Side-chain recognition between a minibinder and a Streptomyces RidA family protein

The starting design is an 85-residue minibinder that lays its β-strands and adjoining loops against helices and loops of a RidA family protein from Streptomyces.

Target sequence: MTSDAVRRVQSGTPWEETFGFARAVAAGDRVLVAGTTAFKGDVLYGEGDPYEQAKVSFTSALDAIAELGLGPESVVRTRIHLSHQRDVDEVGRAHKEFFDAVRPVATVLVVDGFVDPRILVSVELEAYRGAVDS

Starting binder sequence: EYYFEVEYKYGEYYLDMYNENGRYQAYFSYAIYDGDRVILDFDAYFSDDDDDYYSYYAYSFRFILDLNTGELTLISSSKSRRRVQ

Predicted starting complex, target first:
Amino acid sequence: MTSDAVRRVQSGTPWEETFGFARAVAAGDRVLVAGTTAFKGDVLYGEGDPYEQAKVSFTSALDAIAELGLGPESVVRTRIHLSHQRDVDEVGRAHKEFFDAVRPVATVLVVDGFVDPRILVSVELEAYRGAVDS
Amino acid sequence: EYYFEVEYKYGEYYLDMYNENGRYQAYFSYAIYDGDRVILDFDAYFSDDDDDYYSYYAYSFRFILDLNTGELTLISSSKSRRRVQ
């Protein structure tokens, strides 16, 4: 990490190093958060529990944009990937708890699965700097 | 020990597993209908006790669901250790 204007967040997971990506990137006014799951370090929170996994995932993603200077009010888009259709209502409940006051656009997709099948939920956020400024 | 509940929703079967630590969702694999009974296979995935980030147990469960009574009977289970690249 340098002291120049490059603004990115690394969480230090092996995936970031192996695949060459950042947890979050600020690009001008746009902040993008990579696919975020309920892993914190080596520990998966909420095994078998899509609601808990969603809560942890959103919390971690919001922490990443906070490191880039933005709060949840700046989130304009969420994307949610699920391994199972039955989980949509529980994950939607978590989304509402975090974003009912913010109301970002949202996409929910059911996918064939994740590389680690213990993952039930992956979330991405998009935020814009100055969305609520003056 | 575990106990199990089955649900049919969205055209598929779902299996919930409960123990002293909570509720876990196993995922439907396939169903084979045999008269008034259906054979159901589910998969479940749990973290390794060794705290190995890349290892977990994969369980496969086979049940018979009696369509007349709703009775769910565990027929067999297997367990294997898997590693995520």

All structures and outcomes here are computed, and none is confirmed by experiment. Target residues are always marked as such; all others belong to the binder.

Glu7, Tyr10, Tyr14 and Asp16 gather around target Arg86. On the same helix, target Asp87 takes hydrogen bonds from Gln25 and Tyr27, and target Glu90 pairs with Arg23. Ser47 bridges the target loop residues Glu47 and Arg118, while Tyr45 and Tyr56 rest on target Pro117. Each trial modifies the baseline, the best design so far.

1. Tyr45→Ile and Tyr53→Arg replace one ring lying on target Pro117 and another lying on target Phe39 and Asp42. Predicted affinity is severely compromised. The variant has no reliable bound position. Lost aromatic packing is a plausible cause, but the two substitutions cannot be separated.

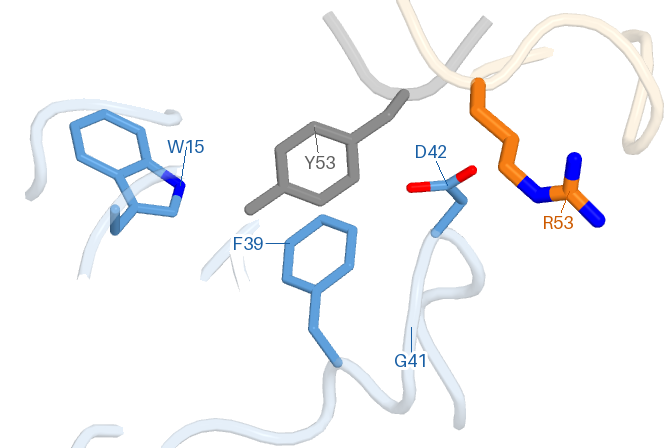
Tyr53→Arg, overlaid on the baseline pose near target Trp15, Phe39 and Asp42, with the old side chain gray, the new one orange and target residues blue. In every panel, a dashed line is a polar contact in that particular model; some don't hold up in repeat predictions, and the text doesn't count them.

2. Glu7→Arg, Phe46→Leu, Ser47→Asp and Ser55→Thr alter a salt bridge to target Arg86, the serine linking target Glu47 and Arg118, and two marginal contacts. With these, modelled affinity falls steeply. No dependable complex emerges. Repulsion may contribute, since Arg7 would face a target arginine and Asp47 a target glutamate.

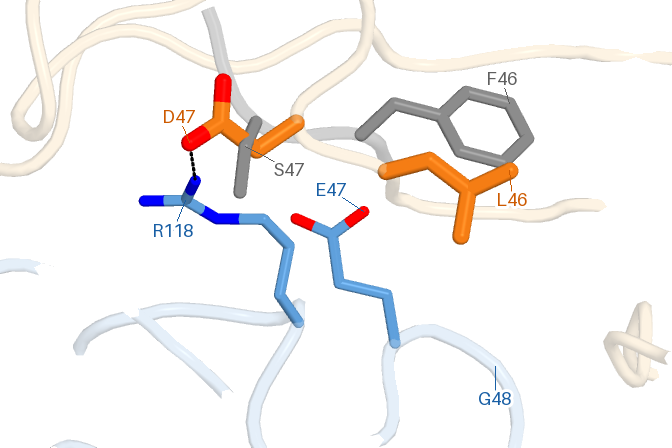
Ser47→Asp and Phe46→Leu beside target Glu47, Gly48 and Arg118.

3. Glu7→Arg returns with Phe46→Val, Ser47→Ala and Val84→Thr, the last at a loop residue touching target Trp15 and Asp116. What happens to predicted binding is that it drops sharply. The binder's placement is uncertain. Besides the charge reversal, alanine cannot make the serine's side-chain hydrogen bonds, and either change could matter.

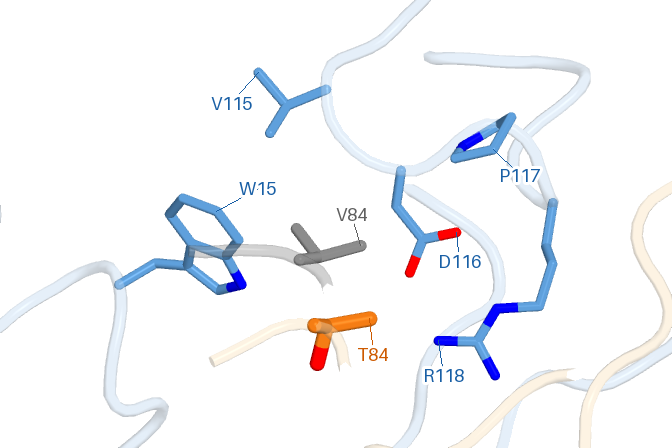
Val84→Thr, overlaid on the baseline pose near target Trp15 and Asp116.

4. Leu15→Trp and Phe46→Lys change strand residues that only graze the target, the first at its Arg86 and the second at its Glu47 and Arg118. So modified, the binder loses much of its expected affinity. It finds no convincing pose, a result these faint contacts do not explain.

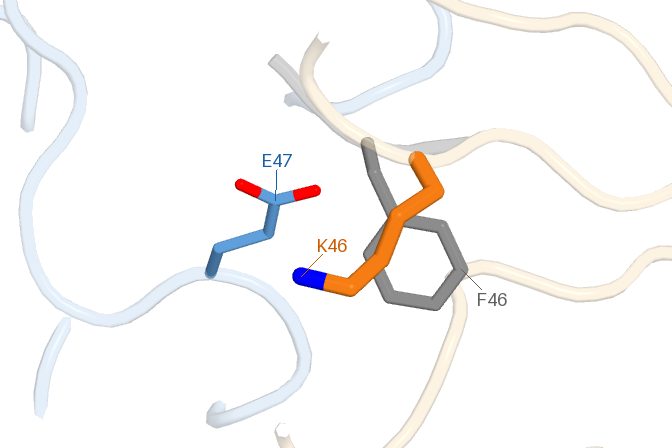
Phe46→Lys near target Glu47.

5. Lys9→Met replaces a residue brushing target Arg86, and Tyr45→Trp enlarges the ring on target Pro117. If we introduce both, we see about the same predicted binding, and the baseline stays. Trp45 also reaches target His84 and Arg118, but Met9 makes no lasting contact and Tyr10 loses its packing. Gains and losses may cancel.

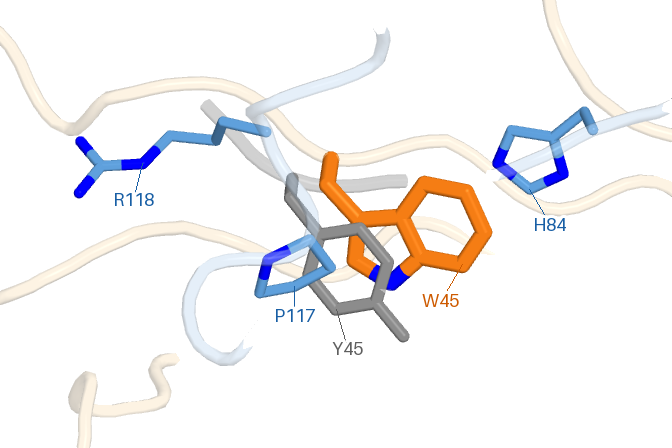
Tyr45→Trp with target His84, Pro117 and Arg118.

6. Tyr45→Met removes the ring from target Pro117, and Phe46→Asp puts an acid where phenylalanine skims target Glu47 and Arg118. Computed affinity is badly compromised. No pose can be trusted. Together with the isoleucine and tryptophan variants, this suggests an aromatic preference at position 45, although none tests it alone.

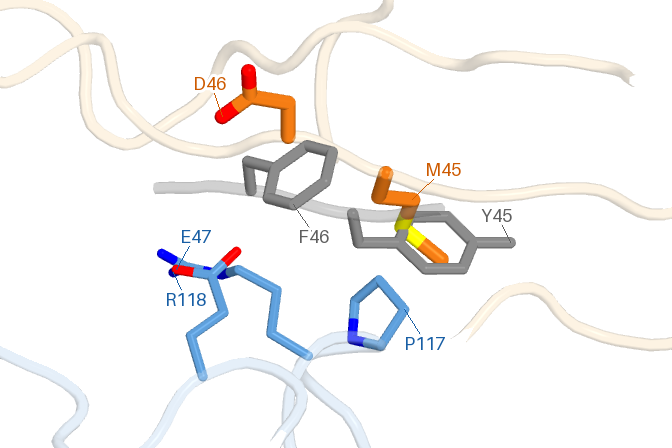
Tyr45→Met and Phe46→Asp near target Glu47, Pro117 and Arg118.

7. Tyr24→Gln, Gln25→Arg, Tyr53→Pro and Ser55→Ala come together. Tyr24 rests on target Glu47, Gln25 hydrogen-bonds to target Arg86 and Asp87, Tyr53 covers target Phe39 and Asp42, and Ser55 is peripheral. With this set, predicted affinity rises, and all four enter the baseline. Arg25 forms salt bridges with target Asp87 and Glu90 and a main-chain hydrogen bond with target Gly48. Gln24 bonds to the backbone of target Glu47, Arg23 gains target Asp49, and Pro53 keeps the backbone bond to target Arg118. The added charge pairing probably outweighs placing Arg25 near target Arg86, though no substitution is isolated.

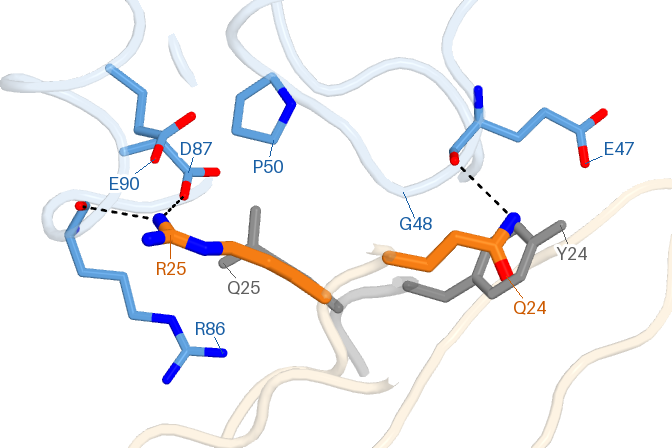
Gln25→Arg and Tyr24→Gln among target Glu47, Gly48, Arg86, Asp87 and Glu90.

8. Tyr14→Ser shortens a side chain lying against target Arg86, and Phe28→Thr changes one with no regular contact. What happens to modelled binding is that it goes up, and both are kept. Ser14 hydrogen-bonds to target Arg86, Glu7 regains its salt bridge there, and Tyr10 adds packing against target Gln85 and Val88. The smaller residue may let its neighbours settle around the arginine. Thr28 stays out of contact but could act indirectly.

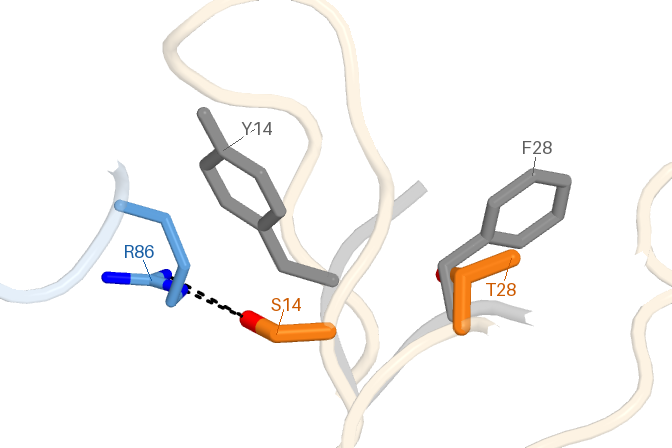
Tyr14→Ser and Phe28→Thr with target Arg86.

9. Tyr27→Ser removes a ring that touches target His84, Arg86 and Leu120 and hydrogen-bonds to target Asp87. Gln85→Tyr changes the binder's last residue, which grazes target Trp15. Through these the binder is modified, and its predicted affinity falls far. Ser27 makes only a hydrogen bond to target His84, while Tyr85 lies against target Trp15. That new contact apparently cannot repay the lost central packing.

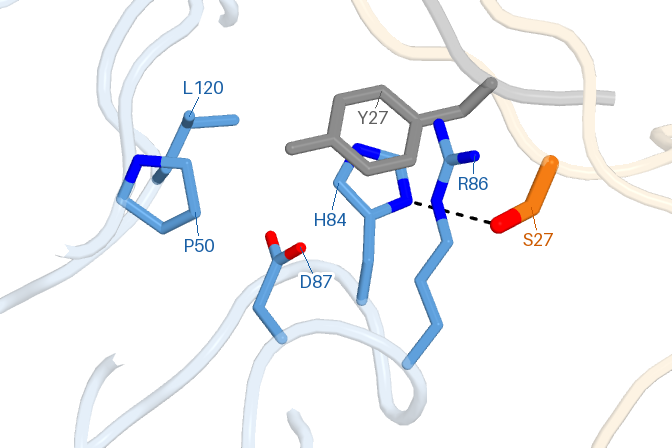
Tyr27→Ser among target His84, Arg86, Asp87 and Leu120.

10. Glu7→Leu removes the charge paired with target Arg86, and Ser47→Asn replaces the hydroxyl between target Glu47 and Arg118. If we introduce them, we see much looser computed binding. Leu7 scarcely reaches the target, and Asn47 retains only the backbone bond to target Glu47. The lost polar contacts are the likely cost.

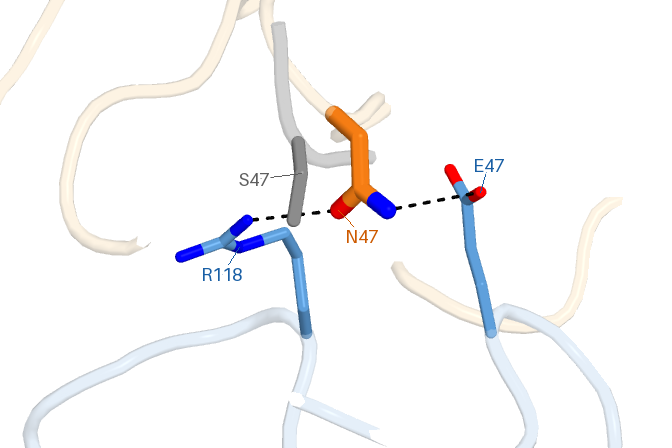
Ser47→Asn beside target Glu47 and Arg118.

11. Glu12→Ala trims a side chain resting on target Arg86, and Arg23→Gln neutralizes the partner of target Asp49 and Glu90. Expected affinity is heavily compromised. Neither new residue holds a contact, and Arg25 loses its main-chain bond to target Gly48. Arg23 may help fasten this strand to the target.

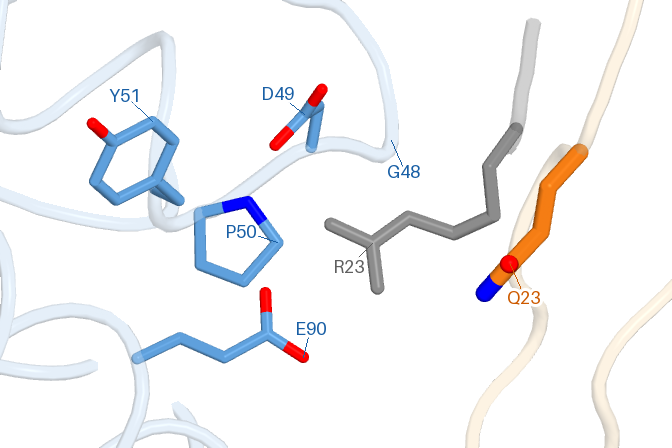
Arg23→Gln near target Gly48, Asp49 and Glu90.

12. Tyr10→Ala removes a ring spanning target Gln85, Arg86, Val88 and Asp89, while Glu12→Lys reverses a charge beside target Arg86. With this pair, predicted affinity drops greatly. Both positions disengage, and the salt bridge from Arg23 to target Asp49 also goes. Lost helix coverage and an unfavorable charge could each contribute.

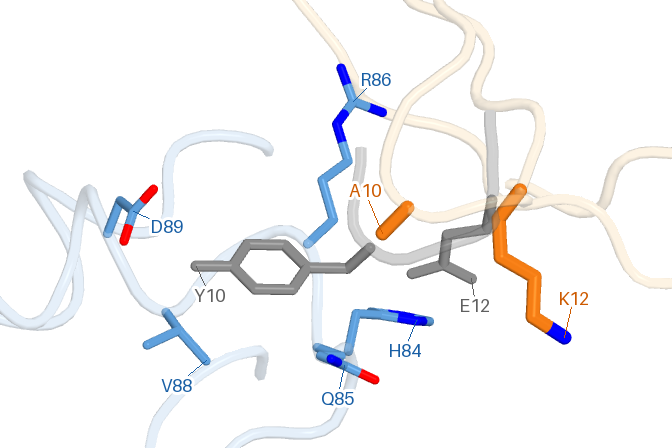
Tyr10→Ala and Glu12→Lys near target Gln85, Arg86, Val88 and Asp89.

13. Lys9→Tyr, Glu12→Gln, Arg23→Asn and Tyr56→Phe are combined. Lys9 now pairs with target Asp89 and Arg23 with target Asp49 and Glu90; Glu12 touches target Arg86, and Tyr56 target Pro117 and Arg118. What happens to modelled binding is that it goes far down. Phe56 preserves its packing and Tyr9 meets target Arg86, but Gln12 and Asn23 have no stable partners. The missing salt bridges seem the likeliest cause.

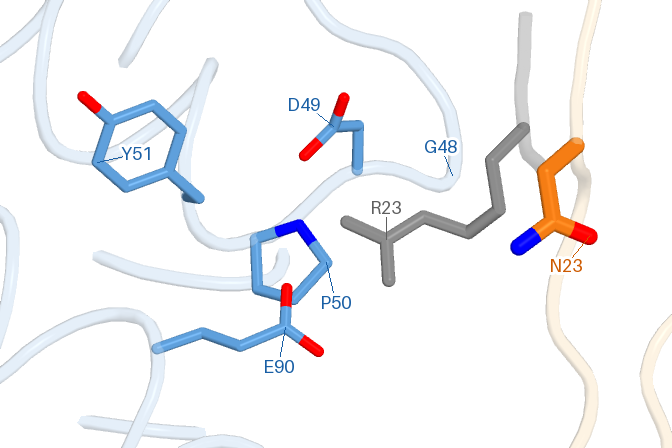
Arg23→Asn near target Gly48, Asp49 and Glu90.

14. Gln24→Tyr restores the original residue at a position touching target Gly48, and Leu74→Phe changes one outside the interface. So modified, the binder gains predicted affinity, and both join the baseline. Tyr24 only brushes target Glu47 and Gly48, and Phe74 makes no persistent contact, so the contacts do not explain the gain.

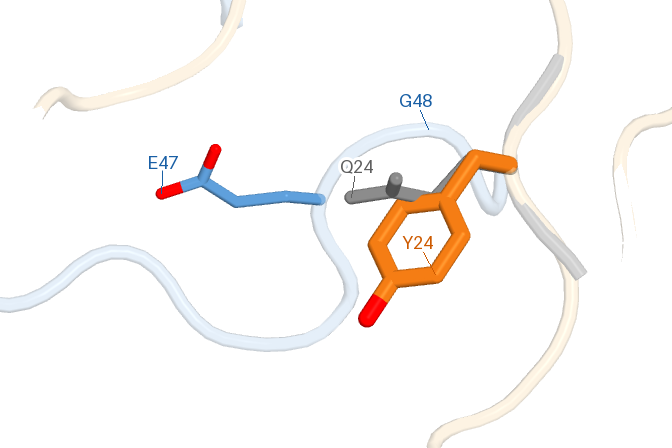
Gln24→Tyr beside target Glu47 and Gly48.

15. Arg25→Lys shortens the cation bridging target Asp87 and Glu90, and Tyr27→Glu replaces the ring bonded to target Asp87. If we introduce these, we see far weaker predicted binding. The binder cannot be placed with confidence. Glu27 would sacrifice packing and face another acid, and lysine may span two carboxylates less well than arginine.

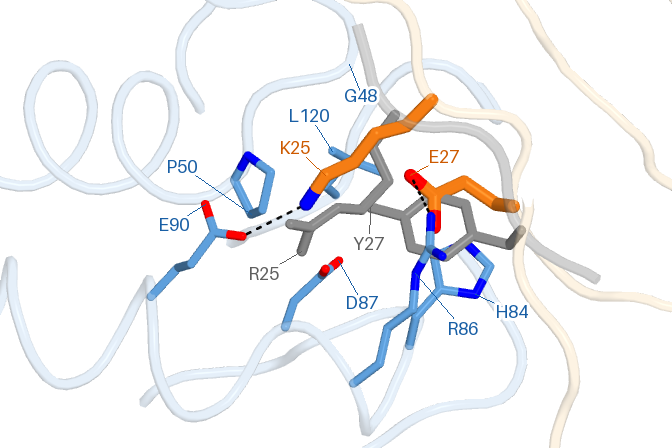
Arg25→Lys and Tyr27→Glu among target His84, Arg86, Asp87 and Glu90.

16. Tyr10→Ser, Glu12→Tyr, Arg25→Gln and Ser47→Arg alter, respectively, the ring on the target helix, a light contact with target Arg86, the bridges to target Asp87 and Glu90, and the bonds to target Glu47 and Arg118. Computed affinity is severely compromised. No credible pose results. The starting design accommodates Gln25, so the collapse probably involves the accompanying substitutions.

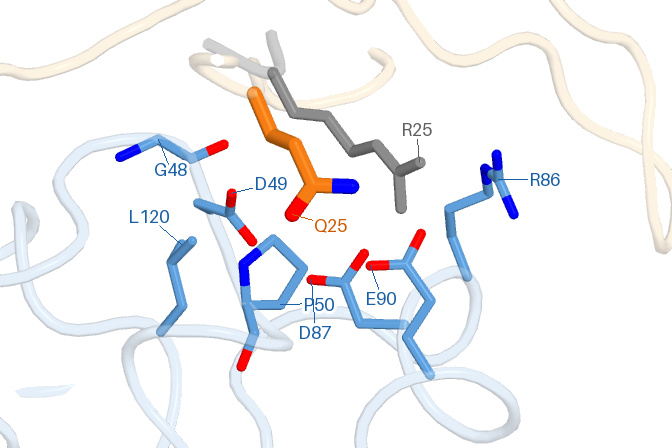
Arg25→Gln, overlaid on the baseline pose near target Arg86, Asp87 and Glu90.

17. Tyr27→Phe deletes the hydroxyl bonded to target Asp87, and Tyr54→Glu changes a residue skimming target Pro14 and Arg118. With these, predicted affinity falls sharply. Phe27 keeps most of the packing but loses the hydrogen bond and the contact with target Leu120, while Glu54 hardly meets target Arg118. The hydroxyl appears important, although Glu54 may share responsibility.

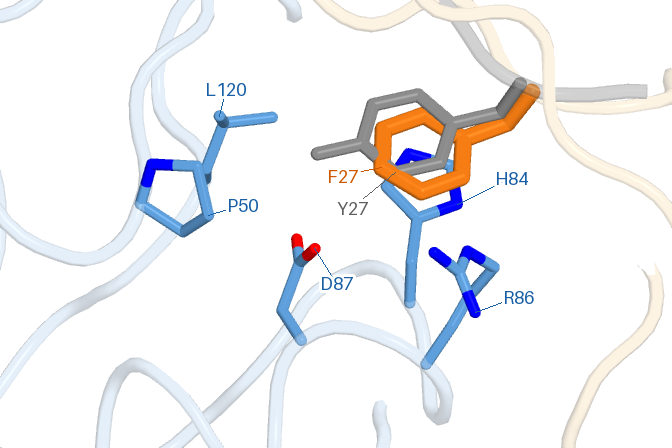
Tyr27→Phe among target His84, Arg86, Asp87 and Leu120.

The best design is that of trial 14, predicted to bind far better than the start and modelled with a confident interface. It carries Tyr14→Ser, Gln25→Arg, Phe28→Thr, Tyr53→Pro, Ser55→Ala and Leu74→Phe.

Final binder sequence: EYYFEVEYKYGEYSLDMYNENGRYRAYTSYAIYDGDRVILDFDAYFSDDDDDPYAYYAYSFRFILDLNTGELTFISSSKSRRRVQ

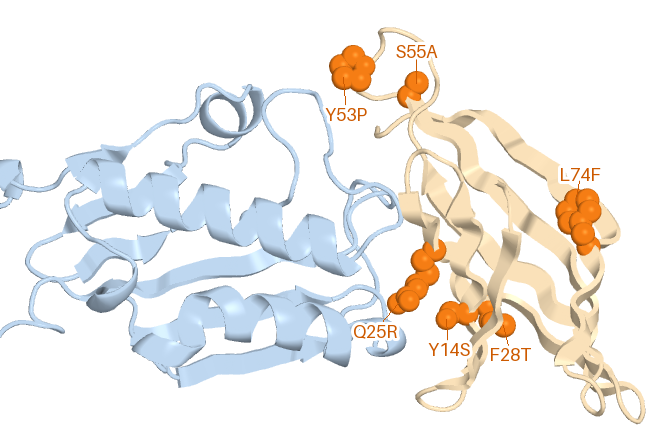
The final complex, with the target pale blue, the binder pale orange and side chains that differ from the start as orange spheres.

The predictions favor a binder that matches the mixed charges on and beside the target helix. Arg23 and Arg25 engage target Asp49, Asp87 and Glu90, and Lys9 meets target Asp89, while target Arg86 is served by an acid at position 7 and a small hydroxyl residue at 14. Tyrosines at 10 and 27 combine broad packing with hydrogen bonds to target aspartates. At the target loops, the favored residues are serine at 47 and aromatic rings at 45 and 56, over target Pro117 and Arg118.

The predictions disfavor neutralizing Arg23 or Glu7, stripping the rings from positions 10, 27 or 45, losing the hydroxyls at 27 or 47, and setting acids against target Glu47 or Asp87. Phe46 is also best retained, since every variant replacing it fares much worse despite its slight contact. Because all substitutions come in groups, each of these single-position preferences remains an inference.